# Nanobody variants against a LysM domain protein from Lactobacillales

The target is a LysM domain protein from Lactobacillales, and the binder is a nanobody.

Target sequence: MTPAATTQASTTTTATAATTSSSKEWIAQKESGGSYTATNGQLIGRYQLSASYLNGDYSAANQEKVADQYVTSRYGSWDAAKSFWLSNGWY

Starting nanobody sequence: QVQLVESGGGLVQAGDSLRLACAASGITRGINEIGWFRQAPGKEREYIARIISFIDITYYADSVKGRYTISRDNAKNTAYLQMNSLKPEDTANYYCAARIRPGDGTREGDYDYWGQGTQVTVSS

The predicted pose of the binder on its target:
Amino acid sequence: MTPAATTQASTTTTATAATTSSSKEWIAQKESGGSYTATNGQLIGRYQLSASYLNGDYSAANQEKVADQYVTSRYGSWDAAKSFWLSNGWY
Amino acid sequence: QVQLVESGGGLVQAGDSLRLACAASGITRGINEIGWFRQAPGKEREYIARIISFIDITYYADSVKGRYTISRDNAKNTAYLQMNSLKPEDTANYYCAARIRPGDGTREGDYDYWGQGTQVTVSS
Repeated sequence: MTPAATTQASTTTTATAATTSSSKEWIAQKESGGSYTATNGQLIGRYQLSASYLNGDYSAANQEKVADQYVTSRYGSWDAAKSFWLSNGWY
Repeated sequence: QVQLVESGGGLVQAGDSLRLACAASGITRGINEIGWFRQAPGKEREYIARIISFIDITYYADSVKGRYTISRDNAKNTAYLQMNSLKPEDTANYYCAARIRPGDGTREGDYDYWGQGTQVTVSS
């Protein structure tokens, strides 16, 4: 379960359409189960990015921003990142 | 398929500056980090600096901190290592390397592609 939000979400469910793409959310679930506090060695948070990429700012907002930068630079889009992940088991 | 070519090495005097370049070609969008290592004769390769290629964050080994600056020019797919206040102990073959996997690259085994090296010799 990983409605991210659901719960919440009480909420509001509704978080917002602007905050995720389908492929971005898919990767978040595969990498961390959606958790901003997941760790695996030097990989931190929802998108399992290197701690060095986050430069000491582990906030959810920075995780989202840096993940977008990483994917845009490397793949061009989150859809392309998902395709890579399906072929390789990582992104 | 990434190829890396270093240039800019040479013979200089102690106290001089020198700028090395690492030109990348091939599928360069997949590069997460460019690192610089050096190897003095009879020694193992030593990590000296790296840059995170998509956000310009830089890290340095203590041995060169304050004297070396790493930068990049994305339009040319080139990373640079500016070396100032050179000392005879900086004499080494200098290598650039690229890491395509996520995670930090501070050891030789963390990098996936390597250049051929460029020699820097600092005479006293």

The structures here, and every stated effect on binding, are presumably reasonable guesses from a structure prediction model; nothing has been measured. Residues are numbered sequentially along each chain as shown.

## 1. G30T/I57K

This variant changes Gly30 in CDR1 to Thr and Ile57 in CDR2 to Lys. It ranks lower than the starting design, which remains the parent sequence. In the parent, Gly30 makes a backbone hydrogen bond to the target's Arg74, and Ile57 rests against the target's Asn55. The model does not settle on a placement for the variant, so its new contacts cannot be read. One possible reason for the loss is that Lys57 puts a charge where a nonpolar side chain had been.

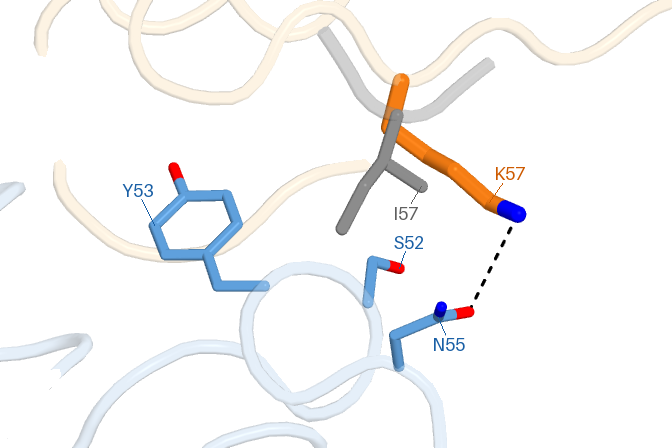
Close-up of I57K, with the old side chain in gray, the new one in orange and the target's Ser52, Tyr53 and Asn55 in blue. Only one of the repeated predictions is pictured each time, with dashes for its possible hydrogen bonds; a bond that most other predictions lack is treated as absent in the text.

## 2. F54Y/Y59Q

Two CDR2 aromatics change here: Phe54 to Tyr and Tyr59 to Gln. The result is a predicted loss, and the parent sequence stands. Phe54 lies against the target's Tyr53, Val66, Gln69 and Tyr70, while the side chain of Tyr59 hydrogen-bonds to the backbone of the target's Ser52 and also rests against that residue. No reliable pose emerges for the variant. Perhaps the added polarity at 54 and the lost ring at 59 both suit this surface less well, but the pair cannot be separated.

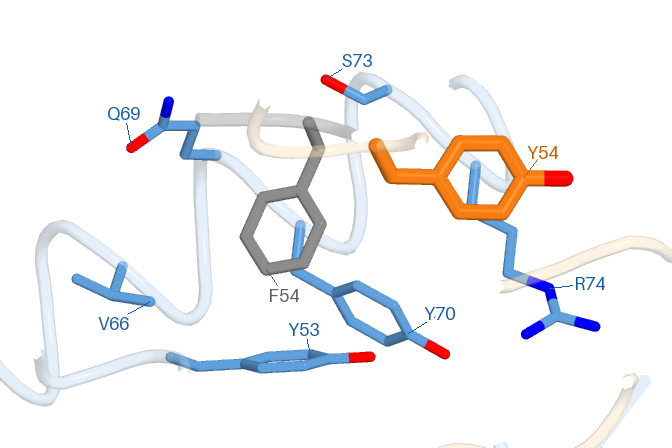
Close-up of F54Y, with the target's Tyr53, Val66, Gln69, Tyr70, Ser73 and Arg74.

## 3. I57V/I100W

Here Ile57 in CDR2 becomes Val and Ile100 in CDR3 becomes Trp. The variant ranks higher and becomes the new parent sequence, so both mutations are carried forward. Val57 still rests against the target's Asn55. Trp100 keeps the backbone hydrogen bond to the target's Arg74 that Ile100 makes, and its side chain adds contacts with the target's Arg74, Phe84 and Trp90. Elsewhere, the binder's Arg29 gives up its hydrogen bond to the backbone of Ser73, and Phe54 moves off Val66. The large aromatic surface of Trp100 probably helps, although I57V is not tested apart from it.

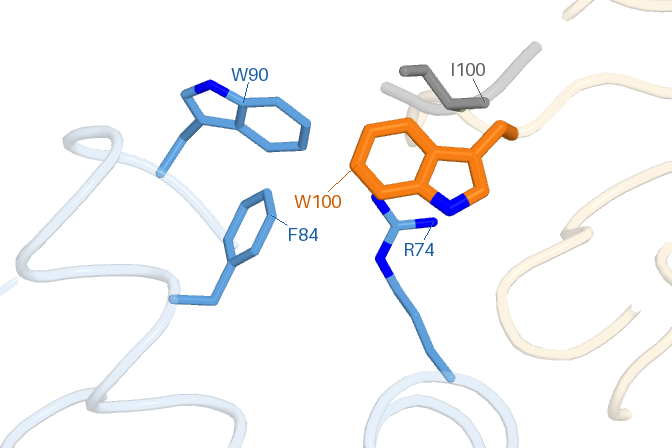
Close-up of I100W, with the target's Arg74, Phe84 and Trp90.

## 4. G30R/I52L

Gly30 in CDR1 is changed to Arg, and Ile52 in CDR2 to Leu. Binding is predicted to weaken by a large margin, so the parent sequence is kept. Gly30 offers the target's Arg74 a backbone hydrogen bond, and Ile52 sits against the target's Tyr53. The variant's own pose is too uncertain to compare. A likely contributor is charge: Arg30 brings a second positive group towards Arg74.

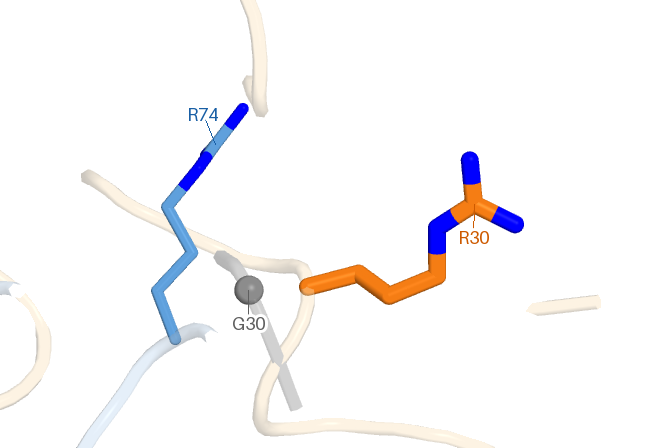
Close-up of G30R, laid onto the earlier design's pose, with the target's Arg74.

## 5. I55R/Y59S

Both mutations fall in CDR2, where Ile55 becomes Arg and Tyr59 becomes Ser. This is a large predicted loss, and neither mutation is kept. In the parent, Ile55 rests against the target's Tyr53 and Gln69, and Tyr59 both touches Ser52 and hydrogen-bonds to its backbone. The model gives no dependable placement for the replacements. The variant exchanges a nonpolar side chain for a charged one and a large aromatic for a small polar one, which plausibly costs contact at both sites.

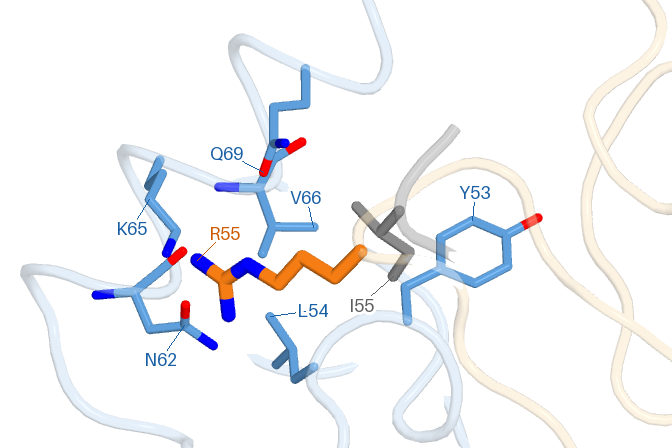
Close-up of I55R, laid onto the earlier design's pose, with the target's Tyr53, Leu54, Asn62, Lys65, Val66 and Gln69.

## 6. N32A/F54Y

Asn32 in CDR1 changes to Ala, while Phe54 in CDR2 again changes to Tyr. The variant ranks far lower, leaving the parent sequence in place. Asn32 makes only light contact with the target's Tyr53, Tyr70 and Arg74; Phe54 does more, lying against Tyr53, Gln69, Tyr70 and Ser73. No trustworthy pose is available for the variant. The hydroxyl that Tyr54 adds may fit poorly in this contact, but the loss of Asn32's polar group could matter too.

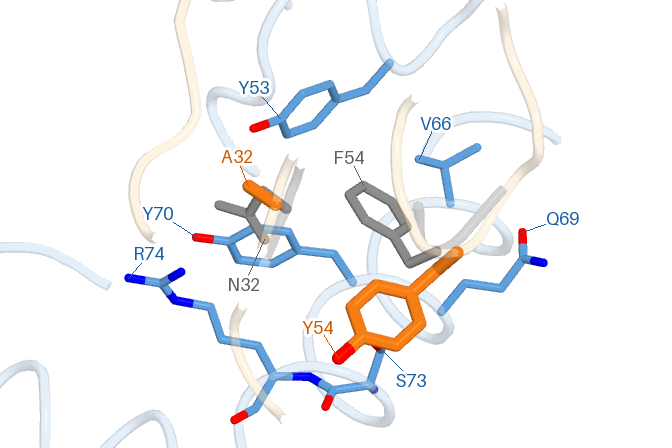
Close-up of N32A and F54Y, laid onto the earlier design's pose, with the target's Tyr53, Val66, Gln69, Tyr70, Ser73 and Arg74.

## 7. N32W/V57N

The mutations place Trp at position 32 in CDR1 and Asn at position 57 in CDR2. Together they rank lower, and the parent sequence does not change. Trp32 now sits against the target's Arg74, and Asn57 adds a hydrogen bond to the backbone of Ser52 while still touching Asn55. Against these gains, the binder loses Gly30's backbone hydrogen bond to Arg74, Ile55's contact with Gln69 and Gly103's backbone hydrogen bond to Tyr53. The bulk of Trp32 may disturb its surroundings, so that local gains are paid for elsewhere.

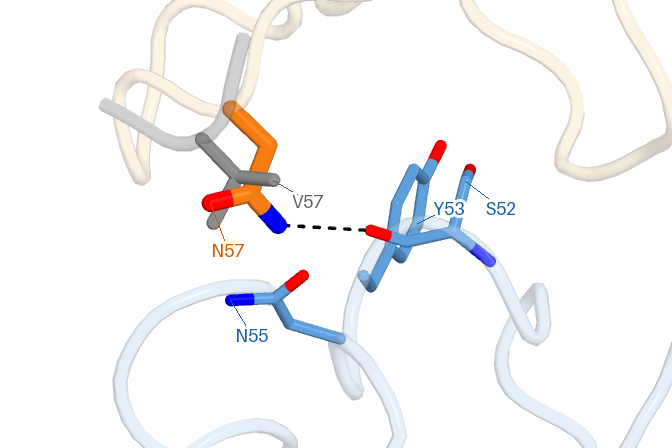
Close-up of V57N, with the target's Ser52, Tyr53 and Asn55.

## 8. R29S/D104N

Arg29 in CDR1 becomes Ser, and Asp104 in CDR3 becomes Asn. The model predicts a loss, so both original residues stay. Arg29's side chain hydrogen-bonds to the backbone of the target's Thr72 and rests against Arg74, whereas Ser29 has no steady contact. Asp104 hydrogen-bonds to the target's Ser50 and Ser52; Asn104 keeps the bond to Ser52 but exchanges Ser50 for Gln42. The short Ser29 probably cannot replace Arg29's reach, and D104N also removes a negative charge.

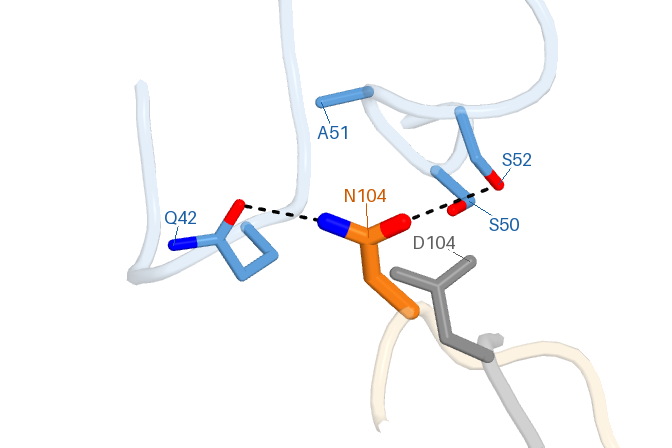
Close-up of D104N, with the target's Gln42, Ser50, Ala51 and Ser52.

## 9. I55L/P102D

Ile55 in CDR2 is replaced by Leu, and Pro102 in CDR3 by Asp. A large predicted loss follows, and the parent sequence carries on. Leu55 keeps the same target neighbors, Tyr53 and Gln69. Pro102 rests against the target's Trp90, but Asp102 only grazes Gln42. Nearby, Asp104 loses its hydrogen bonds to Ser50 and Ser52 and gains a backbone one to Gln42. The contacts point more towards P102D, perhaps because a charged, polar side chain is a poor substitute for proline against Trp90.

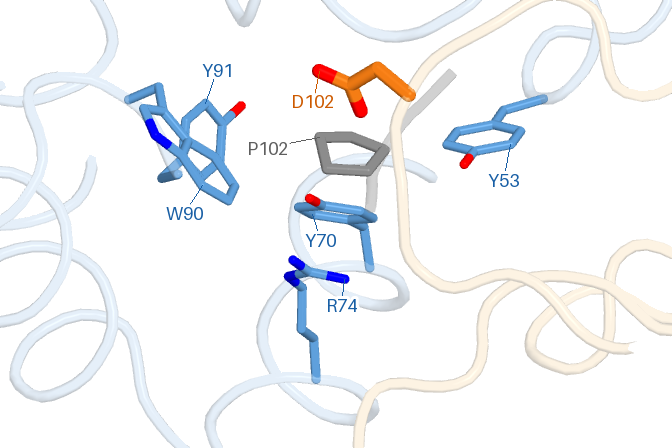
Close-up of P102D, with the target's Tyr53, Tyr70, Arg74, Trp90 and Tyr91.

## 10. G30R/I55M

Arg returns at position 30 in CDR1, this time with Met at position 55 in CDR2. The variant ranks far lower and is not carried forward. Gly30's backbone hydrogen bond to the target's Arg74 disappears; Arg30 instead lies near that like-charged residue and against Phe84. Met55 keeps Tyr53 but trades Gln69 for Val66. In CDR3, Pro102 leaves Trp90 for Leu43, and Asp104 loses its bond to Ser50. Repulsion between the two arginines is a reasonable partial explanation.

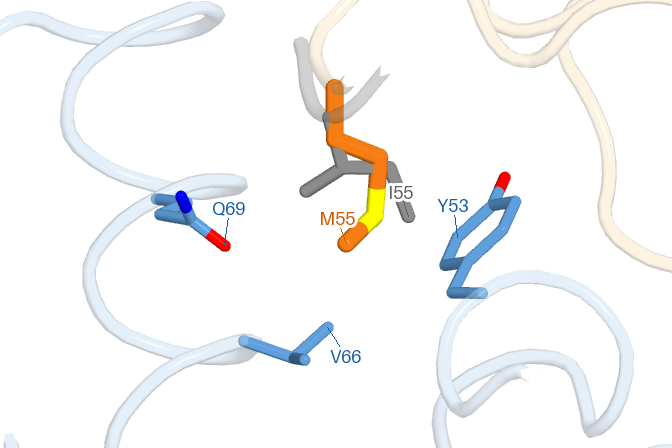
Close-up of I55M, with the target's Tyr53, Val66 and Gln69.

## 11. I52L/F54S

In CDR2, Ile52 changes to Leu and Phe54 to Ser. Binding is predicted to weaken greatly, and the parent sequence remains. Ile52 touches the target's Tyr53, while Phe54 covers Tyr53, Gln69, Tyr70 and Ser73. The variant's contacts cannot be read with confidence. Still, Ser54 is much smaller than Phe54 and lacks its ring, so it probably leaves much of that surface uncovered.

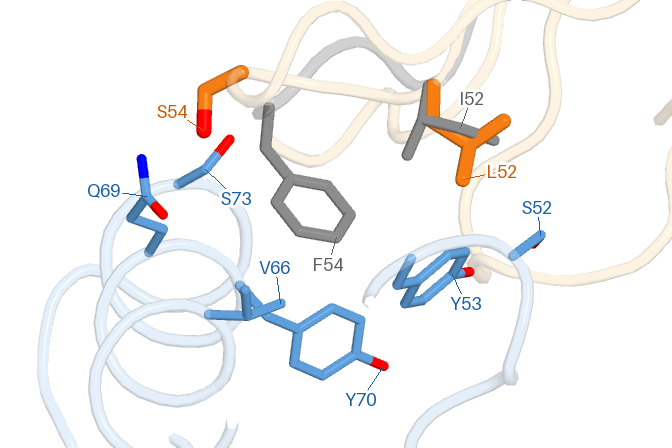
Close-up of I52L and F54S, laid onto the earlier design's pose, with the target's Ser52, Tyr53, Val66, Gln69, Tyr70 and Ser73.

## 12. R29G/I52R

Arg29 in CDR1 becomes Gly, and Ile52 in CDR2 becomes Arg. Again there is a large predicted loss, with no change to the parent sequence. Arg29 supplies a side-chain hydrogen bond to the backbone of the target's Thr72 and contact with Arg74, and Ile52 sits against Tyr53. The model finds no clear pose for the variant. Gly29 has no side chain to make such a bond, and a charged Arg52 may suit the contact with Tyr53 less well than nonpolar Ile.

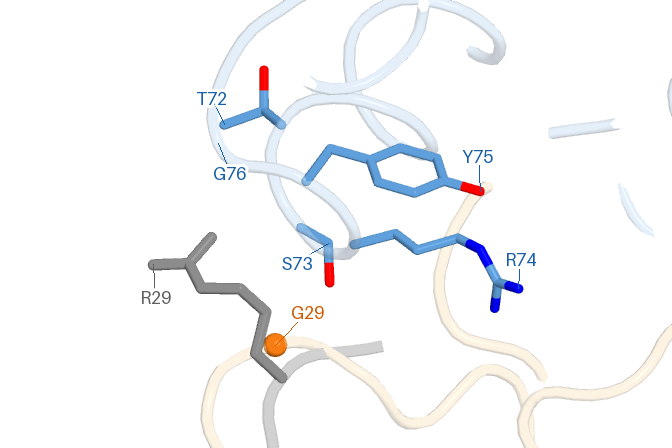
Close-up of R29G, laid onto the earlier design's pose, with the target's Thr72, Ser73, Arg74, Tyr75 and Gly76.

## 13. V57I/D104Q

Val57 in CDR2 goes back to Ile, and Asp104 in CDR3 changes to Gln. This variant ranks lower, so Val57 and Asp104 are retained. Ile57 still rests against the target's Asn55. Gln104 hydrogen-bonds to Ser50 and to the backbone of Ala51 and Ser52, and it touches Gln42 and Ser52. Gly103, however, loses its backbone hydrogen bond to Tyr53. The contacts at 104 look at least as rich as before and do not explain the loss; the missing negative charge may play a part.

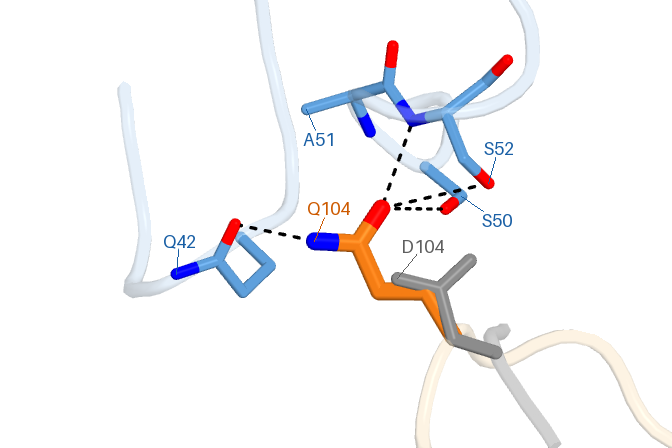
Close-up of D104Q, with the target's Gln42, Ser50, Ala51 and Ser52.

## 14. I55Y/P102I

Tyr replaces Ile55 in CDR2, and Ile replaces Pro102 in CDR3. The variant ranks far lower, and the parent sequence is unchanged. Ile55 lies against the target's Tyr53 and Gln69, and Pro102 against Trp90. With no settled pose for the variant, the fate of these contacts is unknown. Tyr55 is larger and more polar than Ile55, which may be one source of trouble, but P102I could contribute as well.

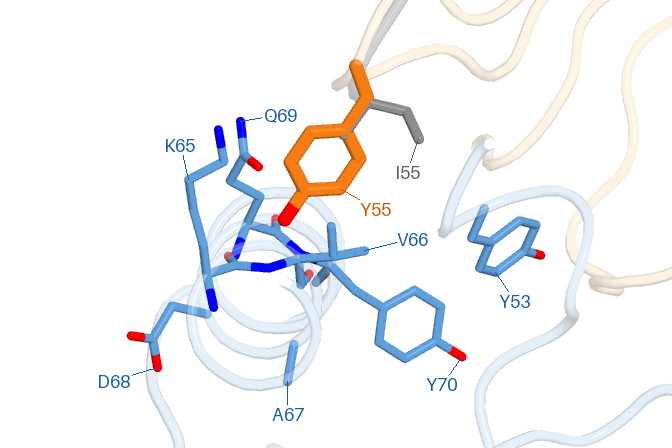
Close-up of I55Y, laid onto the earlier design's pose, with the target's Tyr53, Lys65, Val66, Ala67, Asp68, Gln69 and Tyr70.

## 15. N32D/I52L

Asn32 in CDR1 turns into Asp, and Ile52 in CDR2 into Leu. The outcome is a large predicted loss, and neither mutation is adopted. Asn32 has slight contact with the target's Tyr53, Tyr70 and Arg74, and Ile52 rests against Tyr53. An acidic residue near Arg74 might seem favorable on charge alone, yet the variant has no confident placement to show whether the two meet. The available contacts do not account for the size of the drop.

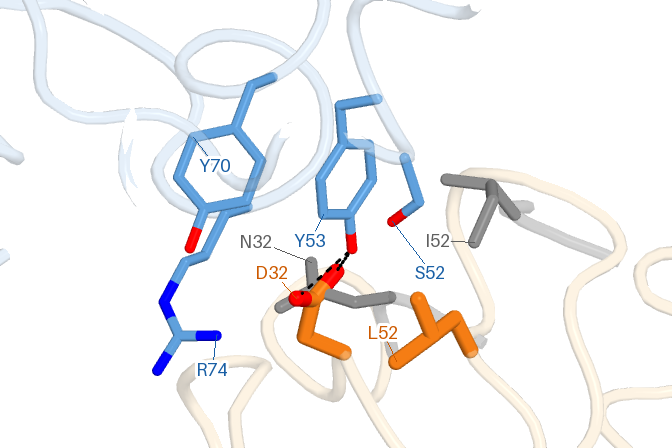
Close-up of N32D and I52L, with the target's Ser52, Tyr53, Tyr70 and Arg74.

## 16. W100V/P102R

Both mutations are in CDR3: Trp100 becomes Val and Pro102 becomes Arg. The variant is predicted to strengthen binding and becomes the new parent sequence. Val100 keeps the backbone hydrogen bond to the target's Arg74 but gives up Trp100's side-chain contacts with Arg74, Phe84 and Trp90. Arg102 forms a salt bridge with the target's Glu31, hydrogen-bonds to the backbone of Tyr47, Gln48 and Tyr91, and lies against Leu49, Tyr53, Tyr70 and Tyr91. The opposite charges of Arg102 and Glu31 likely help, though the two mutations are not separated.

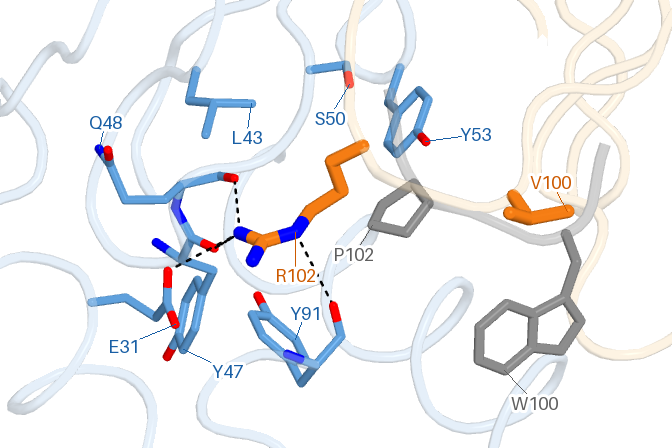
Close-up of W100V and P102R, with the target's Glu31, Leu43, Tyr47, Gln48, Ser50, Tyr53 and Tyr91.

## 17. I55T/D56G

Neighboring CDR2 residues change, Ile55 to Thr and Asp56 to Gly. The pair ranks lower, and the parent sequence keeps Ile55 and Asp56. Thr55 has only faint contact with the target's Tyr53 and Gln69, where Ile55 rests firmly. Position 56 has no steady target contact before or after. Phe54 also moves off Val66, and Arg102 loses its bond to the backbone of Tyr47. The smaller, more polar Thr55 may account for part of the loss.

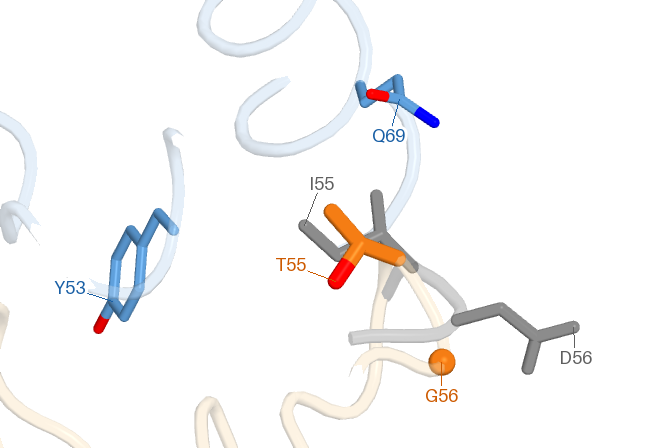
Close-up of I55T and D56G, with the target's Tyr53 and Gln69.

## 18. I55T/T106V

Thr55 appears again in CDR2, now alongside a change of Thr106 to Val in CDR3. This variant ranks about level with the parent sequence, which is retained. Thr55 lightly touches the target's Tyr53, Val66 and Gln69, and residue 106 has no steady target contact in either form. Phe54 loses Val66, and Asp104 loses its backbone hydrogen bond to Gln42. The contacts alone would suggest a loss, so the even result is not explained. It does hint that D56G matters in the previous variant, unless T106V offsets a cost at 55.

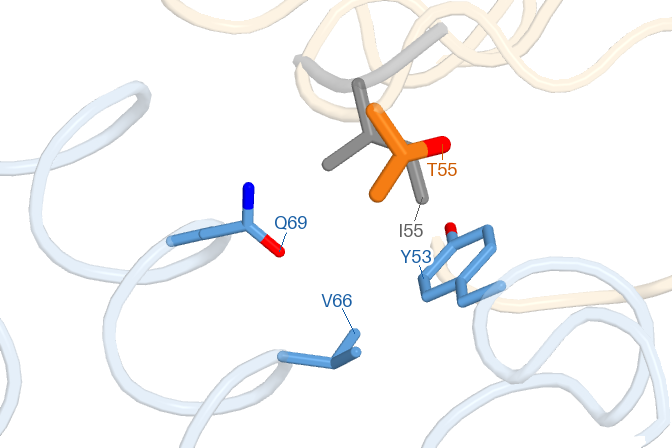
Close-up of I55T, with the target's Tyr53, Val66 and Gln69.

## 19. R101F/D104E

In CDR3, Arg101 changes to Phe and Asp104 to Glu. A predicted loss results, and the parent sequence stays as it is. Phe101 rests against the target's Trp90, as Arg101 does. Glu104 keeps the backbone hydrogen bond to Gln42 and contact with that residue, but loses Asp104's contacts with Ser50 and Ser52 and its side-chain bonds to Ser52 and to the backbone of Ala51 and Ser52. Glu104 has the same charge but a longer side chain, so size may be what matters here.

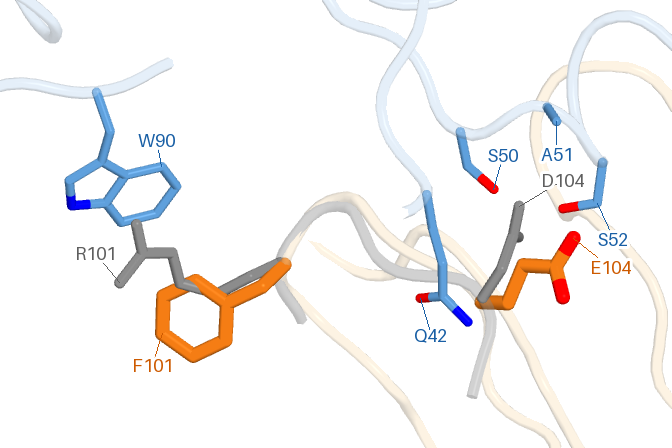
Close-up of R101F and D104E, with the target's Gln42, Ser50, Ala51, Ser52 and Trp90.

## The highest-ranked design

The best design overall is the parent sequence that came from W100V/P102R. It differs from the starting nanobody by I57V, I100V and P102R, and it ranks far higher than that start.

Final nanobody sequence: QVQLVESGGGLVQAGDSLRLACAASGITRGINEIGWFRQAPGKEREYIARIISFIDVTYYADSVKGRYTISRDNAKNTAYLQMNSLKPEDTANYYCAARVRRGDGTREGDYDYWGQGTQVTVSS

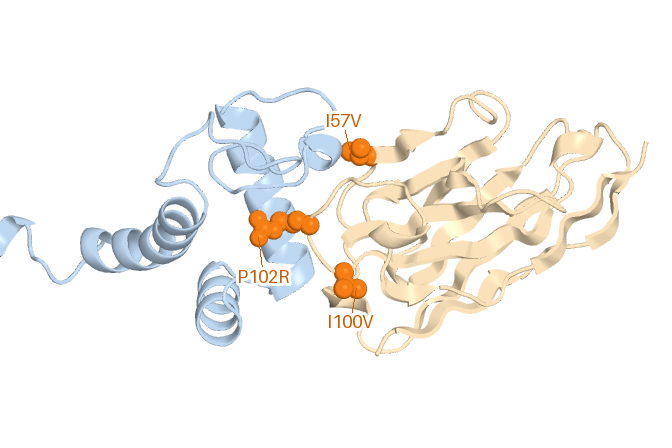
The whole final complex, with the target in pale blue, the binder in pale orange and the side chains that differ from the start as orange spheres.

## What this target wants from a binder

In CDR3, the predictions favor a long, positively charged Arg at 102, where it can reach the target's Glu31 and nearby backbone. Its benefit is not isolated from W100V, and Asp and Ile at 102 appear only in variants that also change 55. Position 104 favors Asp: Asn, Gln and Glu all rank lower, each beside another mutation. Position 100 seems more flexible, since Ile, Trp and Val all keep the backbone hydrogen bond to Arg74.

In CDR2, the predictions favor nonpolar Ile at 52 and aromatic Phe at 54, both against the target's Tyr53, and Tyr at 59 beside Ser52. Even the mild changes I52L and F54Y occur only in losing pairs. Position 55 suits Ile, with Thr perhaps tolerated, while 57 suits a small nonpolar Val.

In CDR1, they favor Arg at 29 for its bonds to the target's backbone, Gly at 30 and Asn at 32. The main things to avoid are added positive charge near Arg74, charge in the nonpolar CDR2 contacts and loss of Phe54's ring. Because the mutations always came in pairs, these remain leanings rather than rules.